# A minibinder against a DUF4345 domain-containing protein

An arginine stood out at the edge of this site on the DUF4345 domain-containing protein from Actinomycetes, engaged by both acidic and neutral polar side chains of a 79-residue minibinder. All structures and changes in binding described here were computed, not measured.

Target sequence: MAESDSSRRGLQRTLAMLAVIPMASAIGEIVRGPQGVPGGSPDVAPTVDSSLRYANVFKFAVAAAMWPQLGRVEQSPVVTFALSTIFVGGLARLRSWRQRGRPHPITVAAIALETFGVAGLLAWQKSLASSSTPPQT

Starting binder: SIPQTLILIQIAFLLQQLKIARDEKKKSGDGKEKKRLQNEIDLAQDIIIDQAPVLLFFGNPAGEGPEAAPIVVAALDQQ

Modelled complex:
Amino acid sequence: MAESDSSRRGLQRTLAMLAVIPMASAIGEIVRGPQGVPGGSPDVAPTVDSSLRYANVFKFAVAAAMWPQLGRVEQSPVVTFALSTIFVGGLARLRSWRQRGRPHPITVAAIALETFGVAGLLAWQKSLASSSTPPQT
Amino acid sequence: SIPQTLILIQIAFLLQQLKIARDEKKKSGDGKEKKRLQNEIDLAQDIIIDQAPVLLFFGNPAGEGPEAAPIVVAALDQQ
Repeated sequence: MAESDSSRRGLQRTLAMLAVIPMASAIGEIVRGPQGVPGGSPDVAPTVDSSLRYANVFKFAVAAAMWPQLGRVEQSPVVTFALSTIFVGGLARLRSWRQRGRPHPITVAAIALETFGVAGLLAWQKSLASSSTPPQT
Repeated sequence: SIPQTLILIQIAFLLQQLKIARDEKKKSGDGKEKKRLQNEIDLAQDIIIDQAPVLLFFGNPAGEGPEAAPIVVAALDQQ
């Protein structure tokens, strides 16, 4: 049986560190546009270029929303929804991989993190919520 | 909500751009231009794929309405 405080601290640190990955990726794609995408090409229509950068602002926002909630990581629905959003995004990227072939190796690593890693983080969060005293309602 | 509306508008623009690019690809006899258009189509599809889950995040607020948070804090302080 793991100590609840040690496990909770571990999850907090892991989420804080892992949130940096989507935030940094989003910043890179906002700044560099299509060239910031692994294997990307700058030769795209202006609407697609603009849409890519805009979409990454929202990606940044989802990852950043977890940060204020780390004080109550196992009880925060914001953390749960953000992780669930990342997981669904990872599954969508897996479907794209099956339909259009293997992406750049960096993207392959991101997909693995977004699916298997995030599923593990969700299980970890749930395990902590079950081990803690349930909210008395 | 405003973020959901903005995302839906952006998806609509991307869908329009996808139709334009696919139509131009069918017309083109130049293999180099077809490949450029295919790369653009792939990127636009990837953007839509990434944005769809974000709609879920903003469509289901985390249950932290401004008026709910003070009530919860006050109840906890009563314990």

That arginine, target Arg100, met Asp42, Gln45 and Asp46 on the binder's second helix. The same helix ran from the target's loop around Val44 to a hydrophobic patch around Phe81, while the first helix lay against target Ser51, Tyr54 and Phe58.

## The surface around target Val48 and Ser51

L43F replaced a second-helix leucine nestled against target Pro34, Val48 and Leu52. Introducing it brought a decline in predicted binding. The variant could not be placed reliably, though a rigid ring may have been too bulky there.

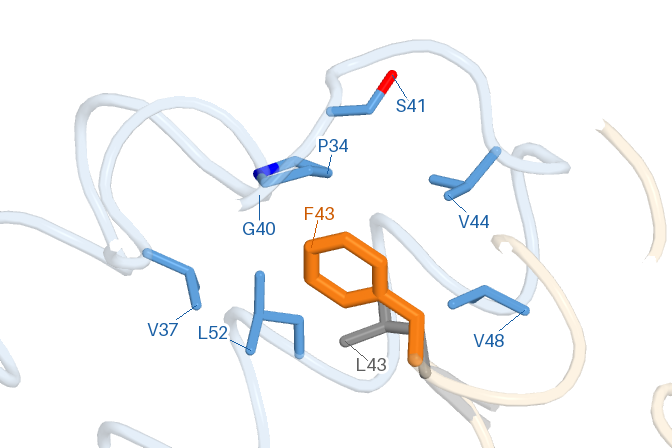
L43F, with the old side chain gray, the new one orange, and target residues including Pro34, Val48 and Leu52 blue. The close-ups each come from a single predicted structure, whose polar contacts are dashed; the text counts only contacts that most of the models share.

Q10M and L14K changed first-helix residues resting on target Tyr54 and Ser51, respectively. Together they weakened modelled binding, and the starting design was kept. No dependable pose emerged to explain why.

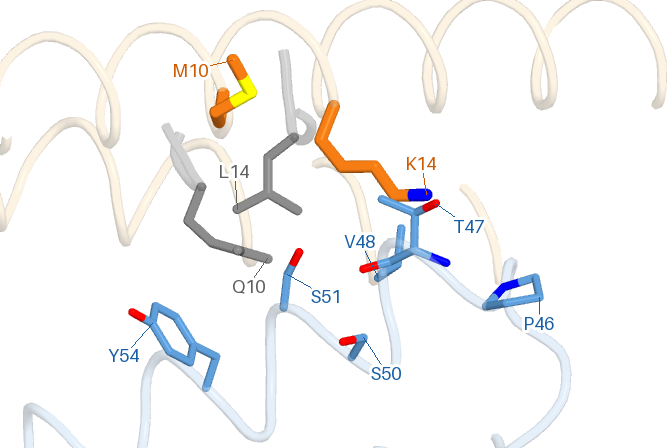
Q10M and L14K laid onto the earlier design's pose, near target Ser51 and Tyr54.

Q10N shortened the glutamine on target Tyr54, and P61L replaced a proline grazing target Phe81. The pair improved predicted binding and was carried forward. Binder Asn10 hydrogen-bonded to both the side chain and backbone of target Ser51, Leu61 settled against Phe81, and binder Asp77 gained a salt bridge to target Arg95. The shorter amide seemed well matched to the serine, but either edit could have supplied the gain.

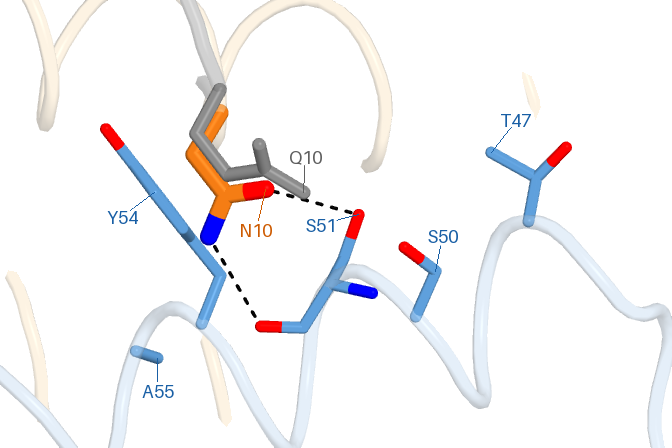
Q10N beside target Ser51, Tyr54 and Ala55.

## The Ala45 loop and the Arg100 edge

E40P, L56S and F58R all fell in the second helix. Binder Glu40 had hydrogen-bonded to the backbone of target Ala45, Leu56 had touched target Val88, and Phe58 had met the target's own Phe58. Once these edits were in, predicted affinity was far lower. The pose was uncertain, but proline can disrupt a helix, and the other edits put polar groups at hydrophobic contacts.

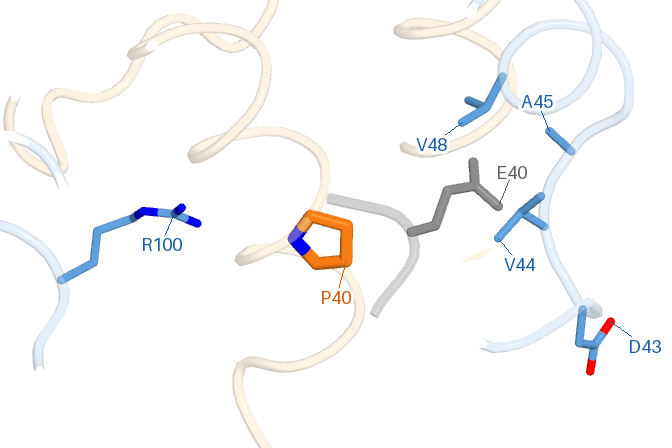
E40P laid onto the earlier design's pose, near target Val44, Ala45 and Val48.

F13I changed a residue skimming target Thr47 and Ser51, and Q45Y replaced a glutamine hydrogen-bonded to target Arg100. This mutant showed enhanced computed binding and became the best design so far. Binder Ile13 stayed peripheral, while Tyr45 lay against target Ser96 and Arg100 and hydrogen-bonded to Gln99. The ring's wider reach may have helped, although it was not tested alone.

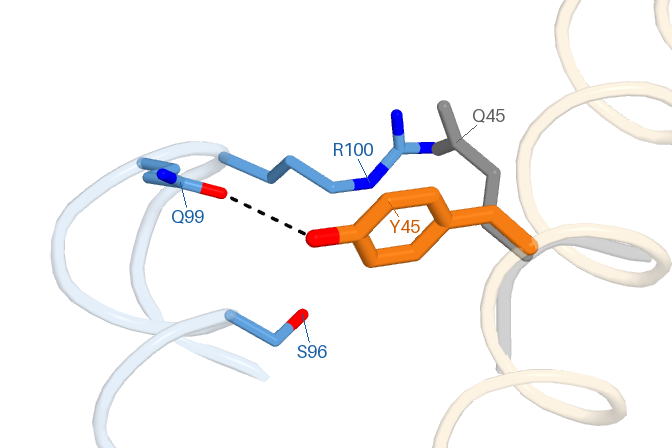
Q45Y with target Ser96, Gln99 and Arg100.

L6M altered a contact with target Tyr54 and Phe58, E40K reversed the charge beside target Ala45, and I71M lay off the interface in the third helix. Introducing them lowered predicted binding. Binder Met6 kept the same partners and Met71 found none. Lys40 lost the Ala45 hydrogen bond and the contact with target Val44, a plausible cause, since lysine cannot accept a bond from a backbone NH.

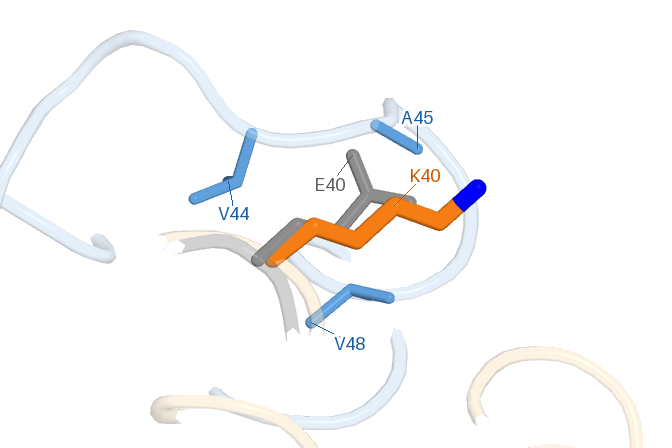
E40K against target Val44, Ala45 and Val48.

I41K replaced an isoleucine brushing target Arg100, and A68I an alanine with no lasting target contact. In the binder, these greatly weakened expected binding. No trustworthy pose was obtained, so repulsion between the lysine and Arg100 remained a guess.

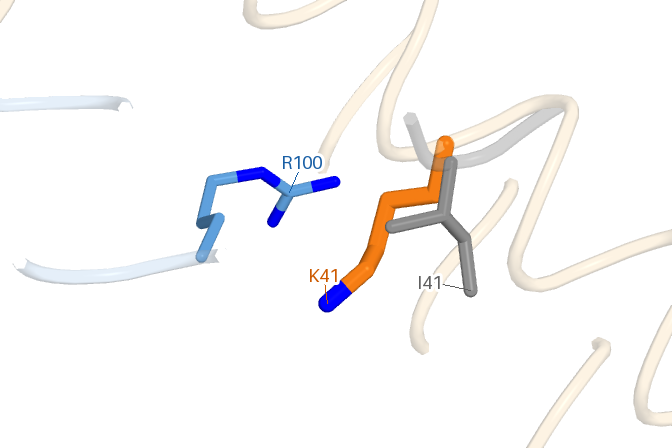
I41K laid onto the earlier design's pose, beside target Arg100.

## The target helix from Phe81 to Arg93

P53S replaced a proline seated on target Val88 and Gly89, and N60Y enlarged a residue touching target Phe81. The edits weakened predicted binding. Binder Tyr60 still met Phe81, while Ser53 traded its packing for a hydrogen bond to the Gly89 backbone. That may have been a poor exchange, as glycine leaves a shallow surface suited to a compact ring.

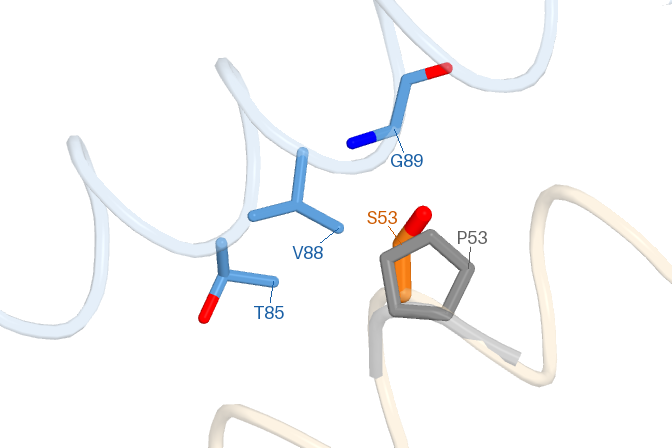
P53S over target Thr85, Val88 and Gly89.

D50P removed the aspartate paired with target Arg93, and E64K reversed a charge without a steady partner. With both in place, modelled affinity was lower. Binder Pro50 only grazed Arg93, and Tyr45 lost its hold on target Ser96 and Gln99. The missing salt bridge and a proline within the helix were both likely costs.

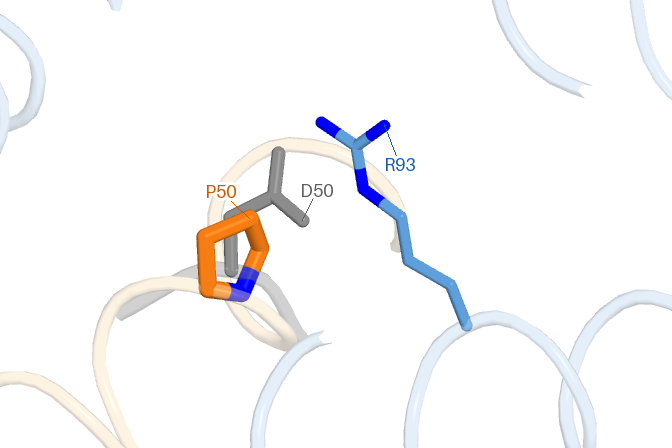
D50P beside target Arg93.

F57L shrank a side chain spanning target Val62, Ala65, Val78, Phe81, Ala82 and Thr85, while I71H lay away from the target. The mutant's predicted binding was sharply diminished. Binder Leu57 lost Val78 and the hydrogen bond from its own backbone to Thr85, and His71 made no stable contact. Leucine probably underfilled this broad patch, though histidine might also have disturbed the binder's fold.

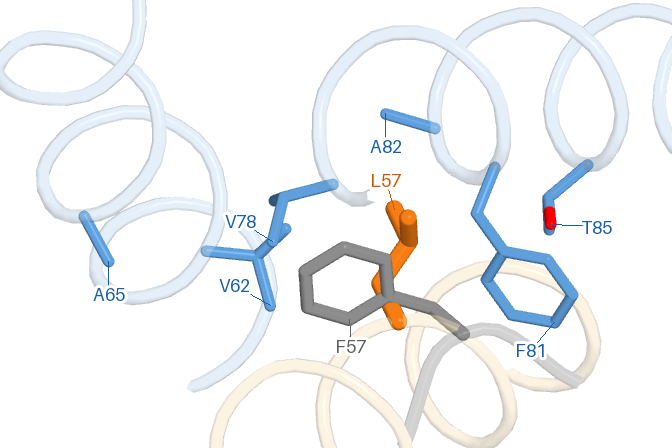
F57L among target Val62, Ala65, Val78, Phe81, Ala82 and Thr85.

## The target helix from Ser51 to Val62

N10E replaced the asparagine bonded to target Ser51, and R36L an arginine lying against target Asp43. Introducing them gave a steep decline in computed binding. Binder Glu10 kept only target Tyr54, and Leu36 touched Asp43 without a complementary charge. Both polar losses could have mattered.

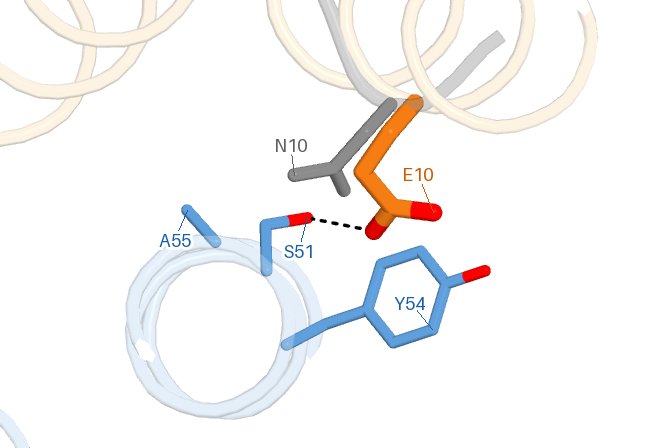
N10E near target Ser51, Tyr54 and Ala55.

N10R changed the same Ser51 partner, and P53T the proline on target Val88 and Gly89. Together they greatly weakened predicted binding. Binder Thr53 retained both contacts, while Arg10 bonded to the serine's side chain but no longer to its backbone. Binder Leu6 also left target Tyr54, suggesting that the long arginine unsettled the first helix.

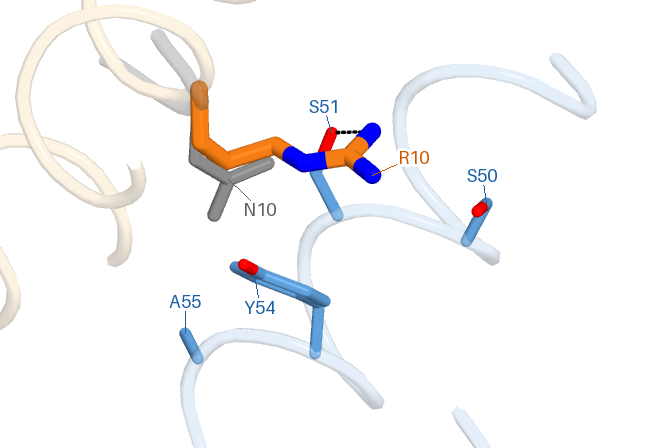
N10R near target Ser50, Ser51 and Tyr54.

V54H enlarged a second-helix valine that had rested only on target Val62. It improved predicted binding by a large margin and was carried forward. Binder His54 kept Val62 and also reached target Phe58 and Lys59. As a lone edit it earned the credit, probably because its flat, polar ring covered surface beyond valine's reach.

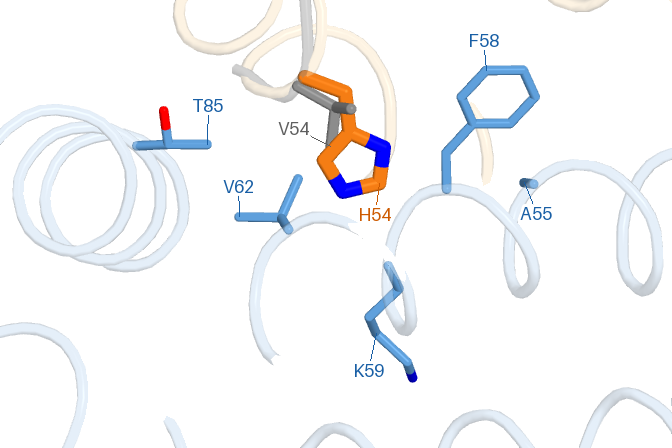
V54H with target Phe58, Lys59 and Val62.

## The surface around target Gly89 and Ala92

I13T changed a marginal contact with target Thr47 and Ser51, and I49Y an isoleucine against target Ala92 and Arg93. Once both were present, expected affinity was far below that of the best design so far. The binder's position was unresolved, although tyrosine may have crowded the target helix.

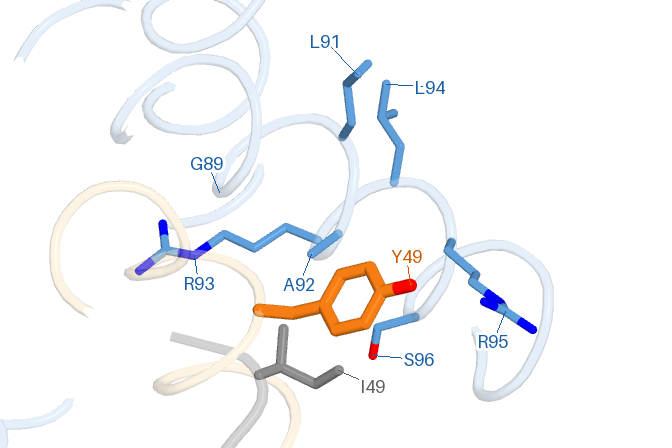
I49Y laid onto the earlier design's pose, near target Ala92 and Arg93.

I13T was also paired with P53Q, whose proline then touched target Thr85, Val88 and Gly89. This mutant's modelled binding was greatly diminished. Binder Thr13 remained marginal, while Gln53 kept only Gly89, hydrogen-bonding to its backbone. Binder Ile49 lost target Ala92 and His54 lost Val62, as though glutamine had wedged the helices apart. A cost from I13T could not be excluded.

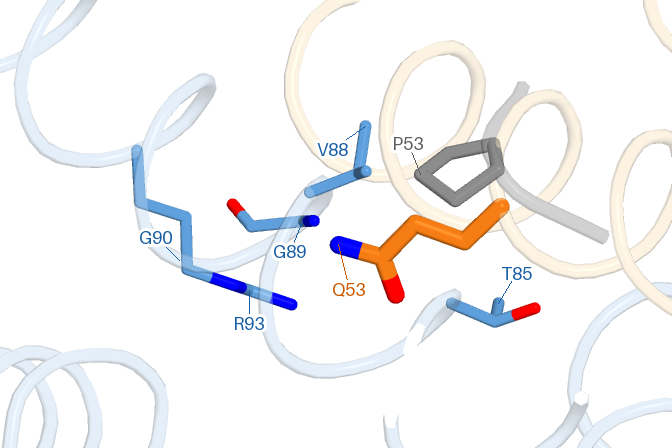
P53Q over target Thr85, Val88 and Gly89.

## The charged rim at target Asp43 and Arg100

N10L, E40I and D42Y replaced the polar partners of target Ser51, Ala45 and Arg100, respectively. Introducing them produced a large drop in predicted binding. There was no reliable pose, but the new side chains were chemically ill suited to replace the old hydrogen bonds and salt bridge.

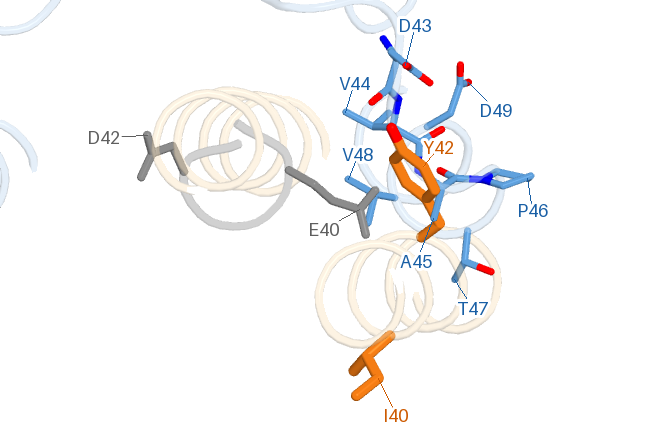
E40I and D42Y laid onto the earlier design's pose, near target Asp43, Val44, Ala45 and Val48.

Q4L changed a residue off the interface, R36K an arginine bonded to the backbone of target Asp43, and Y45Q the tyrosine contacting target Gln99 and Arg100. These edits strengthened computed binding, and all were kept. Binder Lys36 formed a salt bridge with Asp43, while Gln45, Asp46 and the Asp42 backbone re-engaged Arg100. Binder Arg22 also no longer sat close to that like charge. Better charge pairing was a likely reason, though no edit was isolated.

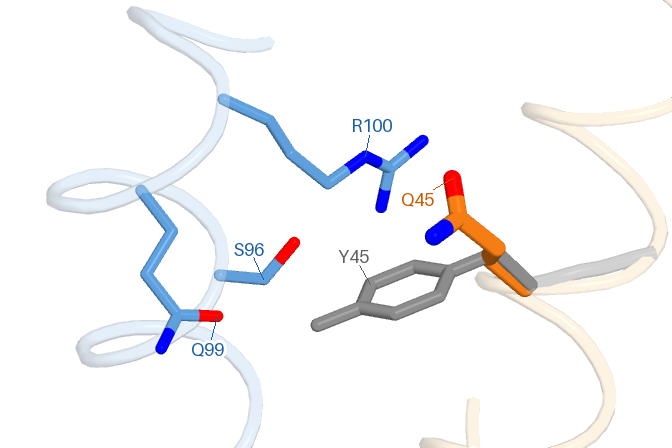
Y45Q with target Ser96, Gln99 and Arg100.

E40D shortened the glutamate against target Val44, Ala45 and Val48. With it in the sequence, predicted affinity was about unchanged, and the edit was not retained. Binder Asp40 lost Val48 but kept the Ala45 backbone hydrogen bond, suggesting that the carboxylate mattered more than its reach.

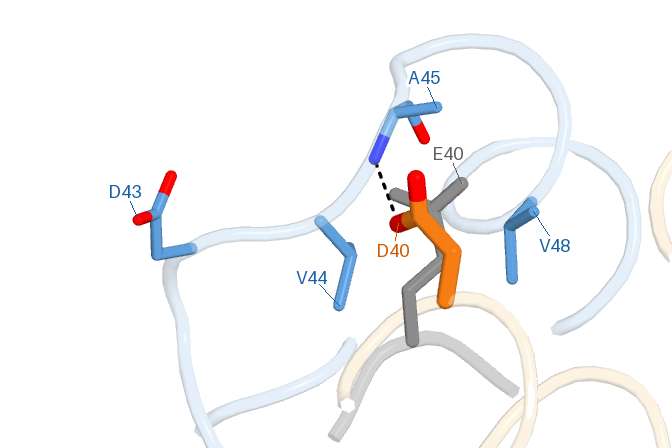
E40D beside target Asp43, Val44, Ala45 and Val48.

## The whole interface

The best design overall carried Q4L, Q10N, F13I, R36K, V54H and P61L, and was predicted to bind far better than the start.

Final binder: SIPLTLILINIAILLQQLKIARDEKKKSGDGKEKKKLQNEIDLAQDIIIDQAPHLLFFGNLAGEGPEAAPIVVAALDQQ

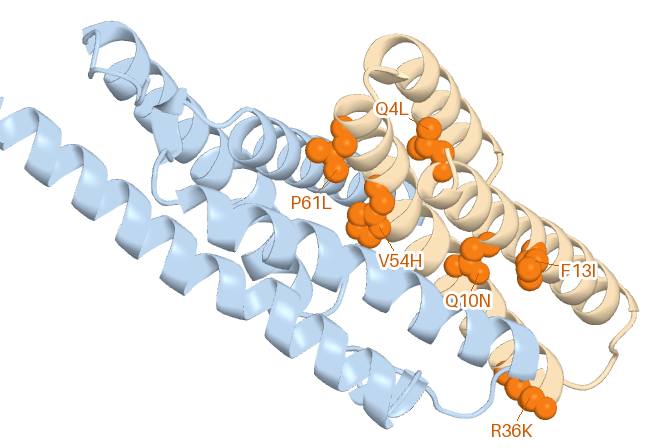
The final complex, with the target pale blue, the binder pale orange, and side chains differing from the start as orange spheres.

The predictions favored a binder whose second helix matched the target's surface closely. Single edits gave the clearest evidence: histidine over valine at binder position 54, and leucine over phenylalanine at 43. Combined edits pointed, less certainly, to a full aromatic ring at 57, a compact proline at 53, isoleucine at 49, and hydrophobic residues at 56, 58 and 61.

Around that core, the models favored a short amide at binder position 10 for target Ser51, either acid at 40 for the Ala45 backbone, a positive charge at 36 for Asp43, and acids at 42, 46 and 50 for Arg100 and Arg93. Binder position 45 accommodated glutamine or tyrosine. The predictions argued against new prolines in the second helix, lysine at 40 or 41, and trading close packing at 53 for a hydrogen bond.